Researcher: Which surface of the target, a bacterial DUF503 domain-containing protein, does this minibinder cover?

The target sequence: MFTGICRLDLMLHGSGSLKDKRRILKSIIEKLKNRYNVSVAEVGSNDKWQTASIGVSTVSNSRLQTDRVLDAVIRFVETDVRVEITYCHRETI

The starting binder: SPIDEFLEHLRAALMQVFGLSPDAAEEIIEELKEMLEEEGGNLDEEQLKAIPKLLIALVERRLRRRSQ

Co-folded model of the target and the binder:
Amino acid sequence: MFTGICRLDLMLHGSGSLKDKRRILKSIIEKLKNRYNVSVAEVGSNDKWQTASIGVSTVSNSRLQTDRVLDAVIRFVETDVRVEITYCHRETI
Amino acid sequence: SPIDEFLEHLRAALMQVFGLSPDAAEEIIEELKEMLEEEGGNLDEEQLKAIPKLLIALVERRLRRRSQ
């Protein structure tokens, strides 16, 4: 059993309010859940509508597969024009 | 034990990845340990899916901004 965890810190370029932030994050989170075998939530709240952090967790019987899922999640988020990844930290255990 | 080694590594990773305090990380580890011991050390596919879901929920709760 190999567990992957990841934190992505995001700048939300299209956000003009907390309502916009929630909408953009919900969209990204739901797309990730629908495409990958992952658990995802917003982690580390702040009052700024321009930034957010999301946490990702996944498990598989293969370290290689677990790493590939985290890689795919990061690439998927990187291609979303509404956000920019400003920091990424990941571990596979 | 293999489970104890996994949980020790996970505790350290939670602190490094999410910036959790040692106390917050330990609380998450204790809840995961309790779940794993309740299952008797046998994990089927449904229980394997539960670990990442519970983990993220616990991390989210510990990092949630207090609003009062």

Modeller: Mainly a face of beta strands, against which the binder lays its first and third helices. All structures and outcomes here are predictions, with no measurements behind them.

Researcher: Take the binder swaps Leu43Ile + Leu48Arg. Loop residue Leu43 grazes target Met1, and Leu48, in helix 3, rests against it. Would that be an upgrade?

Modeller: Yes, a predicted upgrade, so this variant becomes the template, the base for further swaps. Ile43 still grazes Met1, while Arg48 reaches both Met1 and target Val59. Arginine may suit this edge by offering a long stem and a water-friendly tip, though either swap could be responsible.

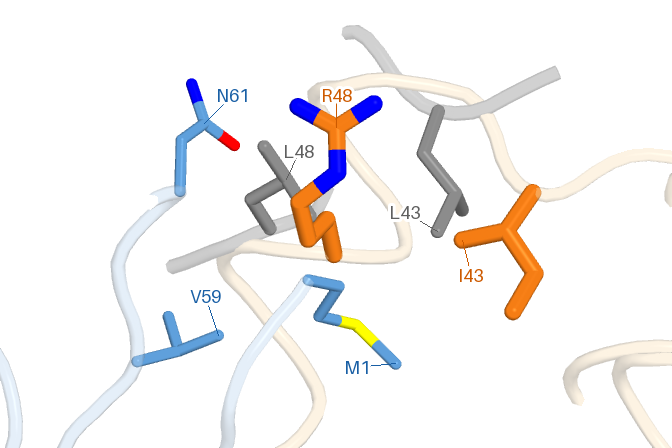
Leu48Arg and Leu43Ile near target Met1, Val59 and Asn61, with old side chains gray, new ones orange and target residues blue. Dashes in these pictures mark polar contacts in a single prediction; the description keeps to bonds found in a majority of the models.

Researcher: Loop residue Gly19 brushes target Arg7, and the binder's Val59 lies against target Val43. Does Gly19Glu + Val59Asn weaken the hold?

Modeller: Yes, the predicted hold is far weaker, with no reliable placement. The loop may need glycine's flexibility, or asparagine may spoil a greasy contact.

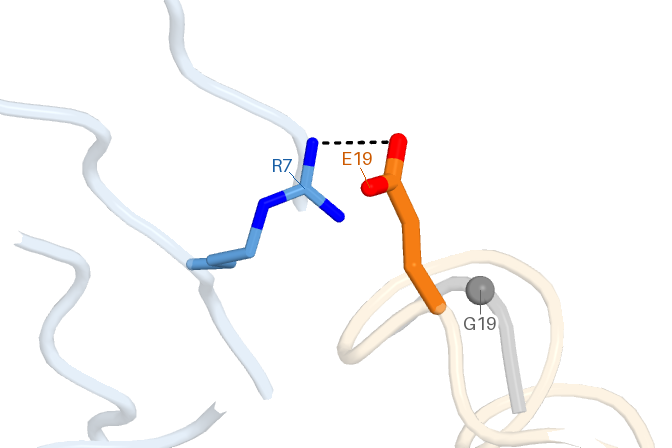
Gly19Glu beside target Arg7.

Researcher: Is Glu34Lys + Pro52Ala likely to hurt? Glu34, in helix 2, has no lasting target contact, while Pro52 sits on target Ser57, Thr58 and Val59.

Modeller: No, it is predicted to help, and both swaps join the template. Ala52 keeps those neighbours and adds a backbone hydrogen bond to Ser57, plausibly because alanine has the amide hydrogen proline lacks. Binder Arg48 shifts from Met1 toward target Ser60. Lys34 stays off the interface but could contribute indirectly.

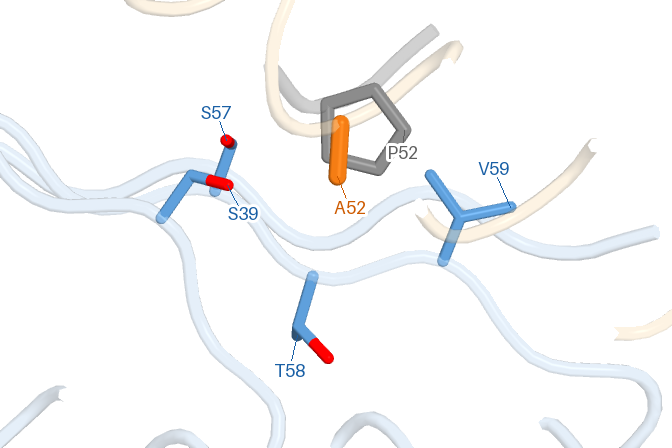
Pro52Ala with target Ser39, Ser57, Thr58 and Val59.

Researcher: Phe18, in helix 1, nestles against target Ile5, Cys6, Arg7 and Gly55, and Leu55 skims target Thr3, Ile5 and Ser57. Is Phe18Tyr + Leu55Gln harmful or helpful?

Modeller: Very harmful in the prediction, leaving no dependable complex. Both swaps add polar groups, which may be costly to bury around target Ile5.

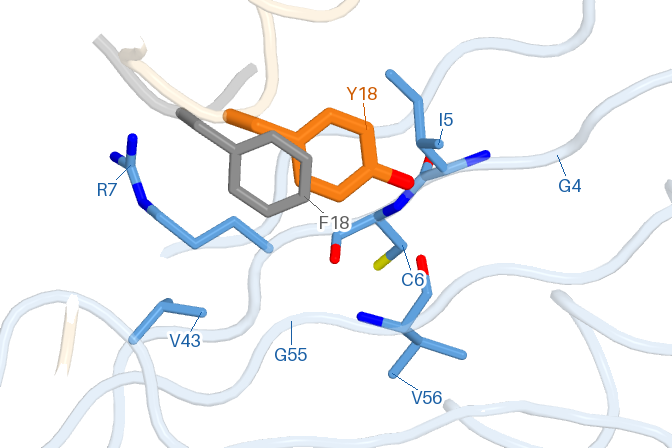
Phe18Tyr, overlaid on the template's pose, near target Ile5, Cys6, Arg7 and Gly55.

Researcher: Phe6 covers target Met1, Thr3 and Ile93, and Gln16 makes a backbone hydrogen bond to target His89. With Phe18 also changed, does Phe6Leu + Gln16Asn + Phe18Leu bind better or worse?

Modeller: Much worse, as modelled, and the binder finds no convincing position. Two rings disappear together, and leucine may not replace their broad contact.

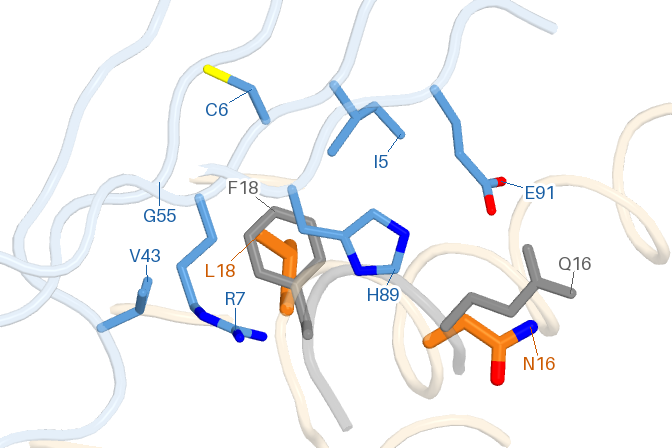
Phe18Leu and Gln16Asn near target Ile5, Arg7, His89 and Glu91.

Researcher: Would Phe6Val + Arg48Tyr + Ala52Leu be an upgrade? Besides the Phe6 and Ala52 contacts, it affects Arg48, which lies along target Val59 and Ser60 and hydrogen-bonds to Asn61.

Modeller: No, a large predicted downgrade. Val6 loses steady contact, Tyr48 turns toward target Met1 and hydrogen-bonds to Thr3, and Leu52 lacks the Ser57 bond. Leucine may be too bulky to sit close to the strand.

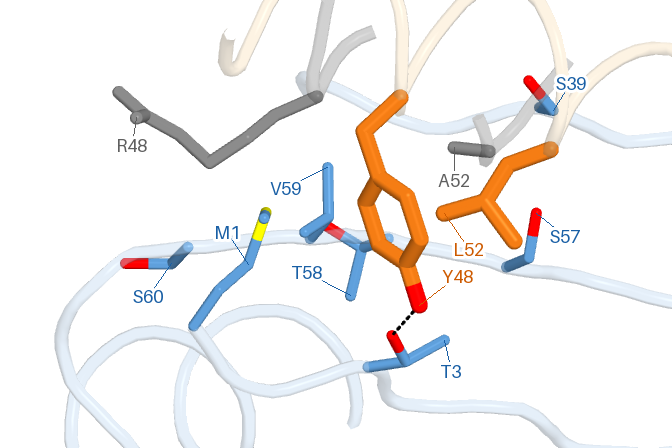
Ala52Leu and Arg48Tyr near target Met1, Thr3, Ser57 and Val59.

Researcher: In helix 3, Ile56 touches target Ser39, Val40, Gly55 and Val56, and Leu63 touches target Val43. Does Ile56Val + Leu63Phe loosen the grip?

Modeller: Yes, the computed grip is much looser. The new valine trades target Gly55 and Val56 for Ala41 and Ser57, Phe63 adds Gly44, and binder Ala52 loses its hydrogen bond. The helix perhaps sits differently.

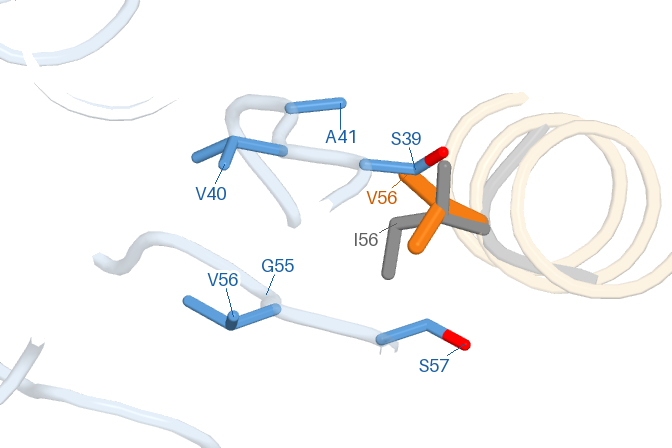
Ile56Val with target Ser39, Val40, Ala41 and Ser57.

Researcher: Ala13 lies against target Glu91 and Ile93. Is Ala13Lys + Phe18His, which also alters the ring by target Ile5, likely to hurt?

Modeller: Yes, it likely hurts badly, with no credible docking. Lysine could pair with Glu91 but may lack room, and histidine is smaller and more polar than phenylalanine.

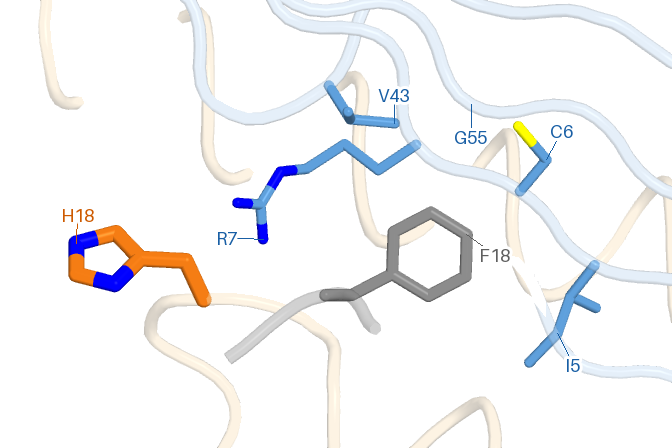
Phe18His, overlaid on the template's pose, near target Ile5, Cys6 and Arg7.

Researcher: Phe18Val + Ile56Tyr changes both residues that touch target Gly55. Harmful or helpful?

Modeller: Severely harmful by prediction, and the arrangement becomes uncertain. Valine probably leaves a gap, while tyrosine may crowd the strands.

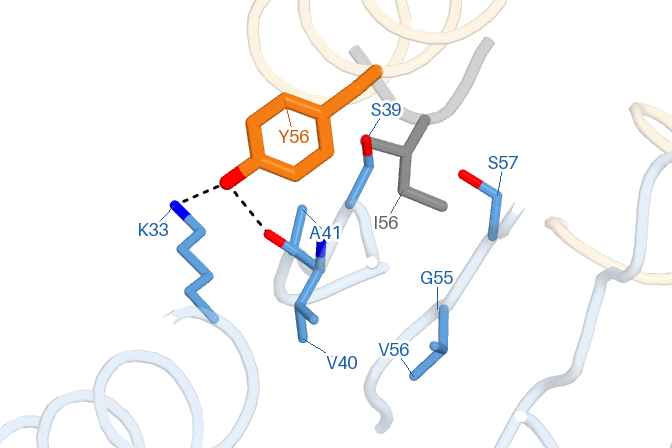
Ile56Tyr near target Ser39, Val40, Gly55 and Val56.

Researcher: Gln16 has its bond to target His89, and Lys49 only skirts target Asn37 and Ser39. Is Gln16Arg + Lys49Leu better or worse than the template?

Modeller: Worse, in the prediction. Arg16 keeps the bond and adds a salt bridge to target Glu91, and Leu49 remains peripheral. Binder Ala52 loses touch with target Val59, but the contacts don't clearly explain the decline.

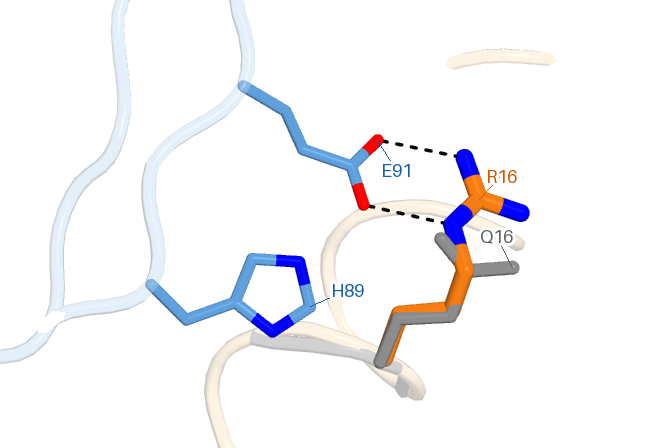
Gln16Arg with target His89 and Glu91.

Researcher: Suppose Gln16Met + Phe18Leu replaces the residues by target His89 and Ile5. An upgrade?

Modeller: No, a steep predicted downgrade, without a trustworthy pose. Methionine could keep a backbone bond, so I suspect the missing ring.

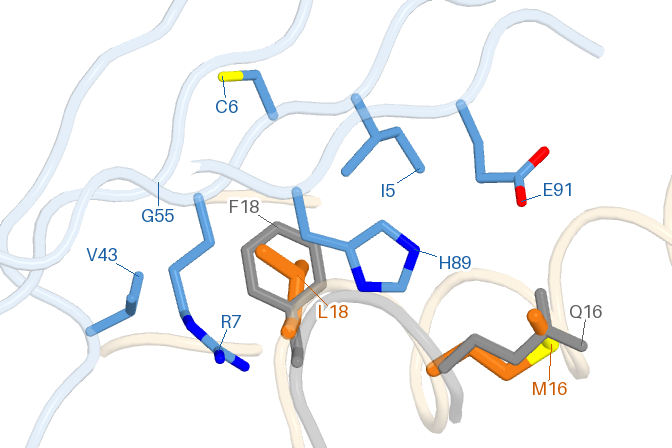
Phe18Leu and Gln16Met near target Ile5, Arg7, His89 and Glu91.

Researcher: Phe6 covers target Met1, Thr3 and Ile93, Gln16 bonds to His89, and Ile29, in helix 2, has no steady partner. Does Phe6His + Gln16Arg + Ile29Thr reduce the hold?

Modeller: No, the predicted hold becomes firmer, and this is the new template. His6 touches target Met1, Phe2 and Ile93 and hydrogen-bonds to Thr3, so a polar ring seems to suit this spot. Arg16 again bridges to Glu91, Thr29 stays away, and binder Leu55 settles onto Ser57. Arg16 also featured in a poorer variant, and no single swap can take the credit.

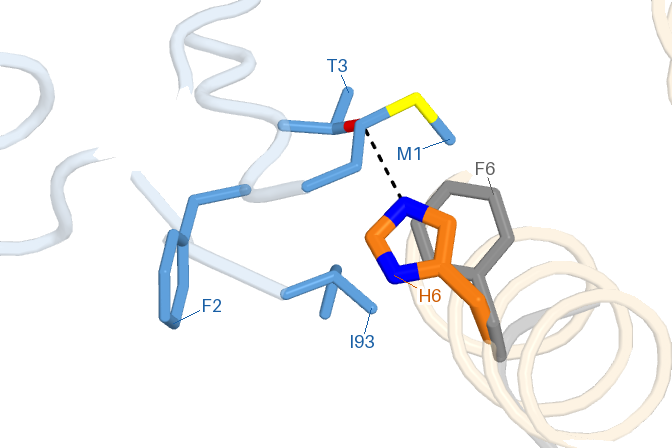
Phe6His with target Met1, Phe2, Thr3 and Ile93.

Researcher: With Leu55 now on target Ser57, and Glu60 on target Ala41, is Leu55Val + Glu60Phe likely to hurt?

Modeller: Yes, it likely hurts. Val55 keeps Ser57, but Phe60 moves to target Glu42, an acidic neighbour offering little to a greasy ring. Binder Ile56 also loses Ser57, suggesting a poorer fit.

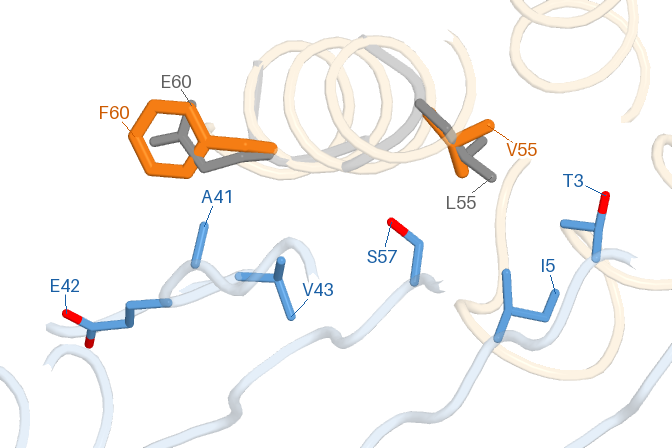
Glu60Phe and Leu55Val near target Ala41, Glu42 and Ser57.

Researcher: Leu55Asn + Ile56Leu + Glu60Tyr changes those two again, plus Ile56, which spans target Ser39, Val40 and Gly55 through Ser57. Harmful or helpful?

Modeller: Strongly harmful, as computed. Asn55 loses steady contact, Leu56 drops Ser57, and Tyr60 moves to Glu42. Binder Arg16 also loses its His89 bond, so the disturbance seems to reach helix 1.

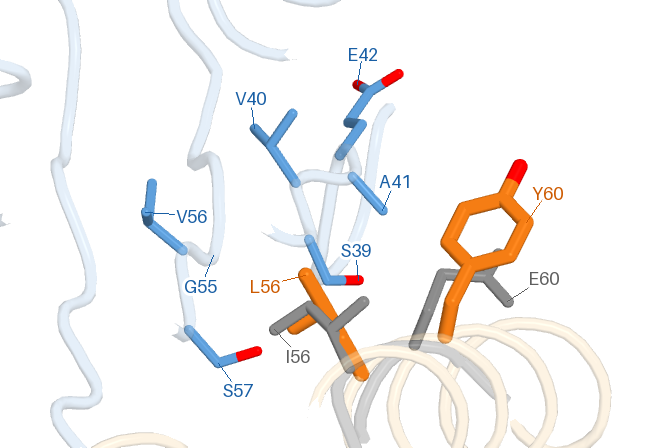
Ile56Leu and Glu60Tyr near target Ser39, Ala41, Glu42 and Ser57.

Researcher: Val17 contacts target Ile5, Cys6, Arg7, His89 and Glu91, with a backbone bond to Arg7, while Leu55 leans on Ser57. Is Val17Ala + Leu55Ser better or worse?

Modeller: Predicted binding is far worse. Ala17 keeps the bond but packs only against His89, Ser55 hardly reaches Ser57, and binder Phe18 loses Ile5. Smaller side chains probably leave the interface underfilled.

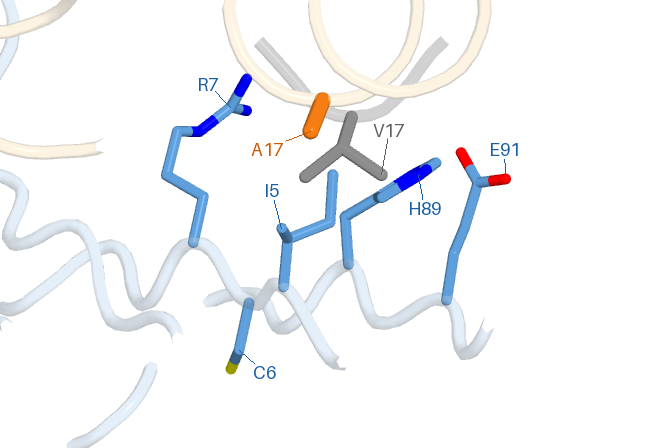
Val17Ala with target Ile5, Cys6, Arg7, His89 and Glu91.

Researcher: In helix 1, His9 grazes target Ile93 and Leu14 grazes target Ile5. Would His9Lys + Leu14Ile be an upgrade?

Modeller: No, more of a wash in the prediction, so the template stays. Lys9 packs against Ile93, while Ile14 remains marginal. These fringe positions seem to tolerate such changes.

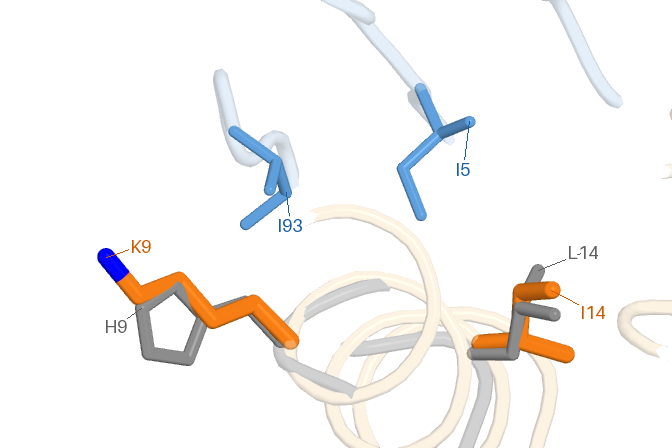
His9Lys and Leu14Ile near target Ile5 and Ile93.

Researcher: Does His9Lys + Ile56Met weaken the hold, with His9 at the edge by target Ile93 and Ile56 centred on the strands?

Modeller: No, the predicted hold is about the same, and neither swap is kept. Lys9 again meets Ile93, and Met56 retains isoleucine's partners except target Val40. Its flexible, greasy chain can probably adapt to the space.

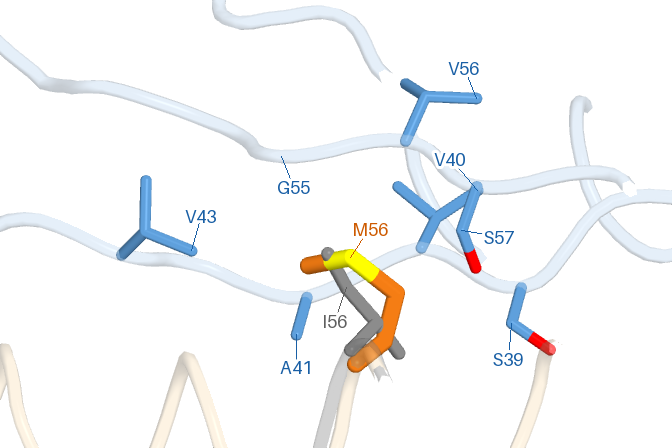
Ile56Met with target Ser39, Gly55, Val56 and Ser57.

Researcher: Val17 and Phe18 share target Ile5, Cys6 and Arg7. Is Val17Glu + Phe18Leu likely to hurt?

Modeller: Yes, it likely hurts greatly, and no reliable complex emerges. Despite nearby Arg7, glutamate would put a charge by target Ile5 and Glu91, and the ring is gone too.

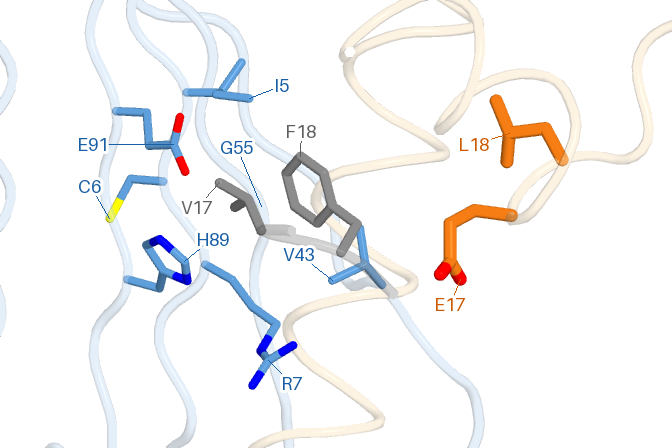
Val17Glu and Phe18Leu, overlaid on the template's pose, near target Ile5, Arg7 and Glu91.

Researcher: Which design comes out best overall?

Modeller: The template carrying Phe6His + Gln16Arg + Ile29Thr + Glu34Lys + Leu43Ile + Leu48Arg + Pro52Ala. It is predicted to bind far better than the start, with a confidently modelled interface.

Its sequence: SPIDEHLEHLRAALMRVFGLSPDAAEEITEELKKMLEEEGGNIDEEQRKAIAKLLIALVERRLRRRSQ

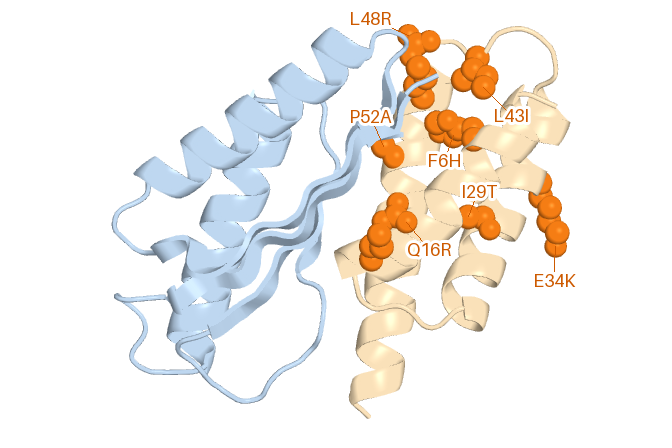
The final complex, with the target pale blue, the binder pale orange and side chains that differ from the start as orange spheres.

Researcher: What does this target want from a binder?

Modeller: The predictions favor a greasy centre, with binder Val17 and Phe18 over target Ile5 through Arg7, and Leu55 beside isoleucine or methionine at 56 near target Ser57. They favor small alanines at binder 13 and 52, the latter bonding through its backbone to Ser57. Around the rim they favor polar side chains: His6 by target Thr3, Arg16 by Glu91 and Arg48 by Ser60 and Asn61.

They disfavor replacing Phe18, shrinking Val17 or Leu55 or making them polar, and putting bulk at 52 or rings at 56 or 60. Every variant combines swaps, so these single-position preferences remain inferences.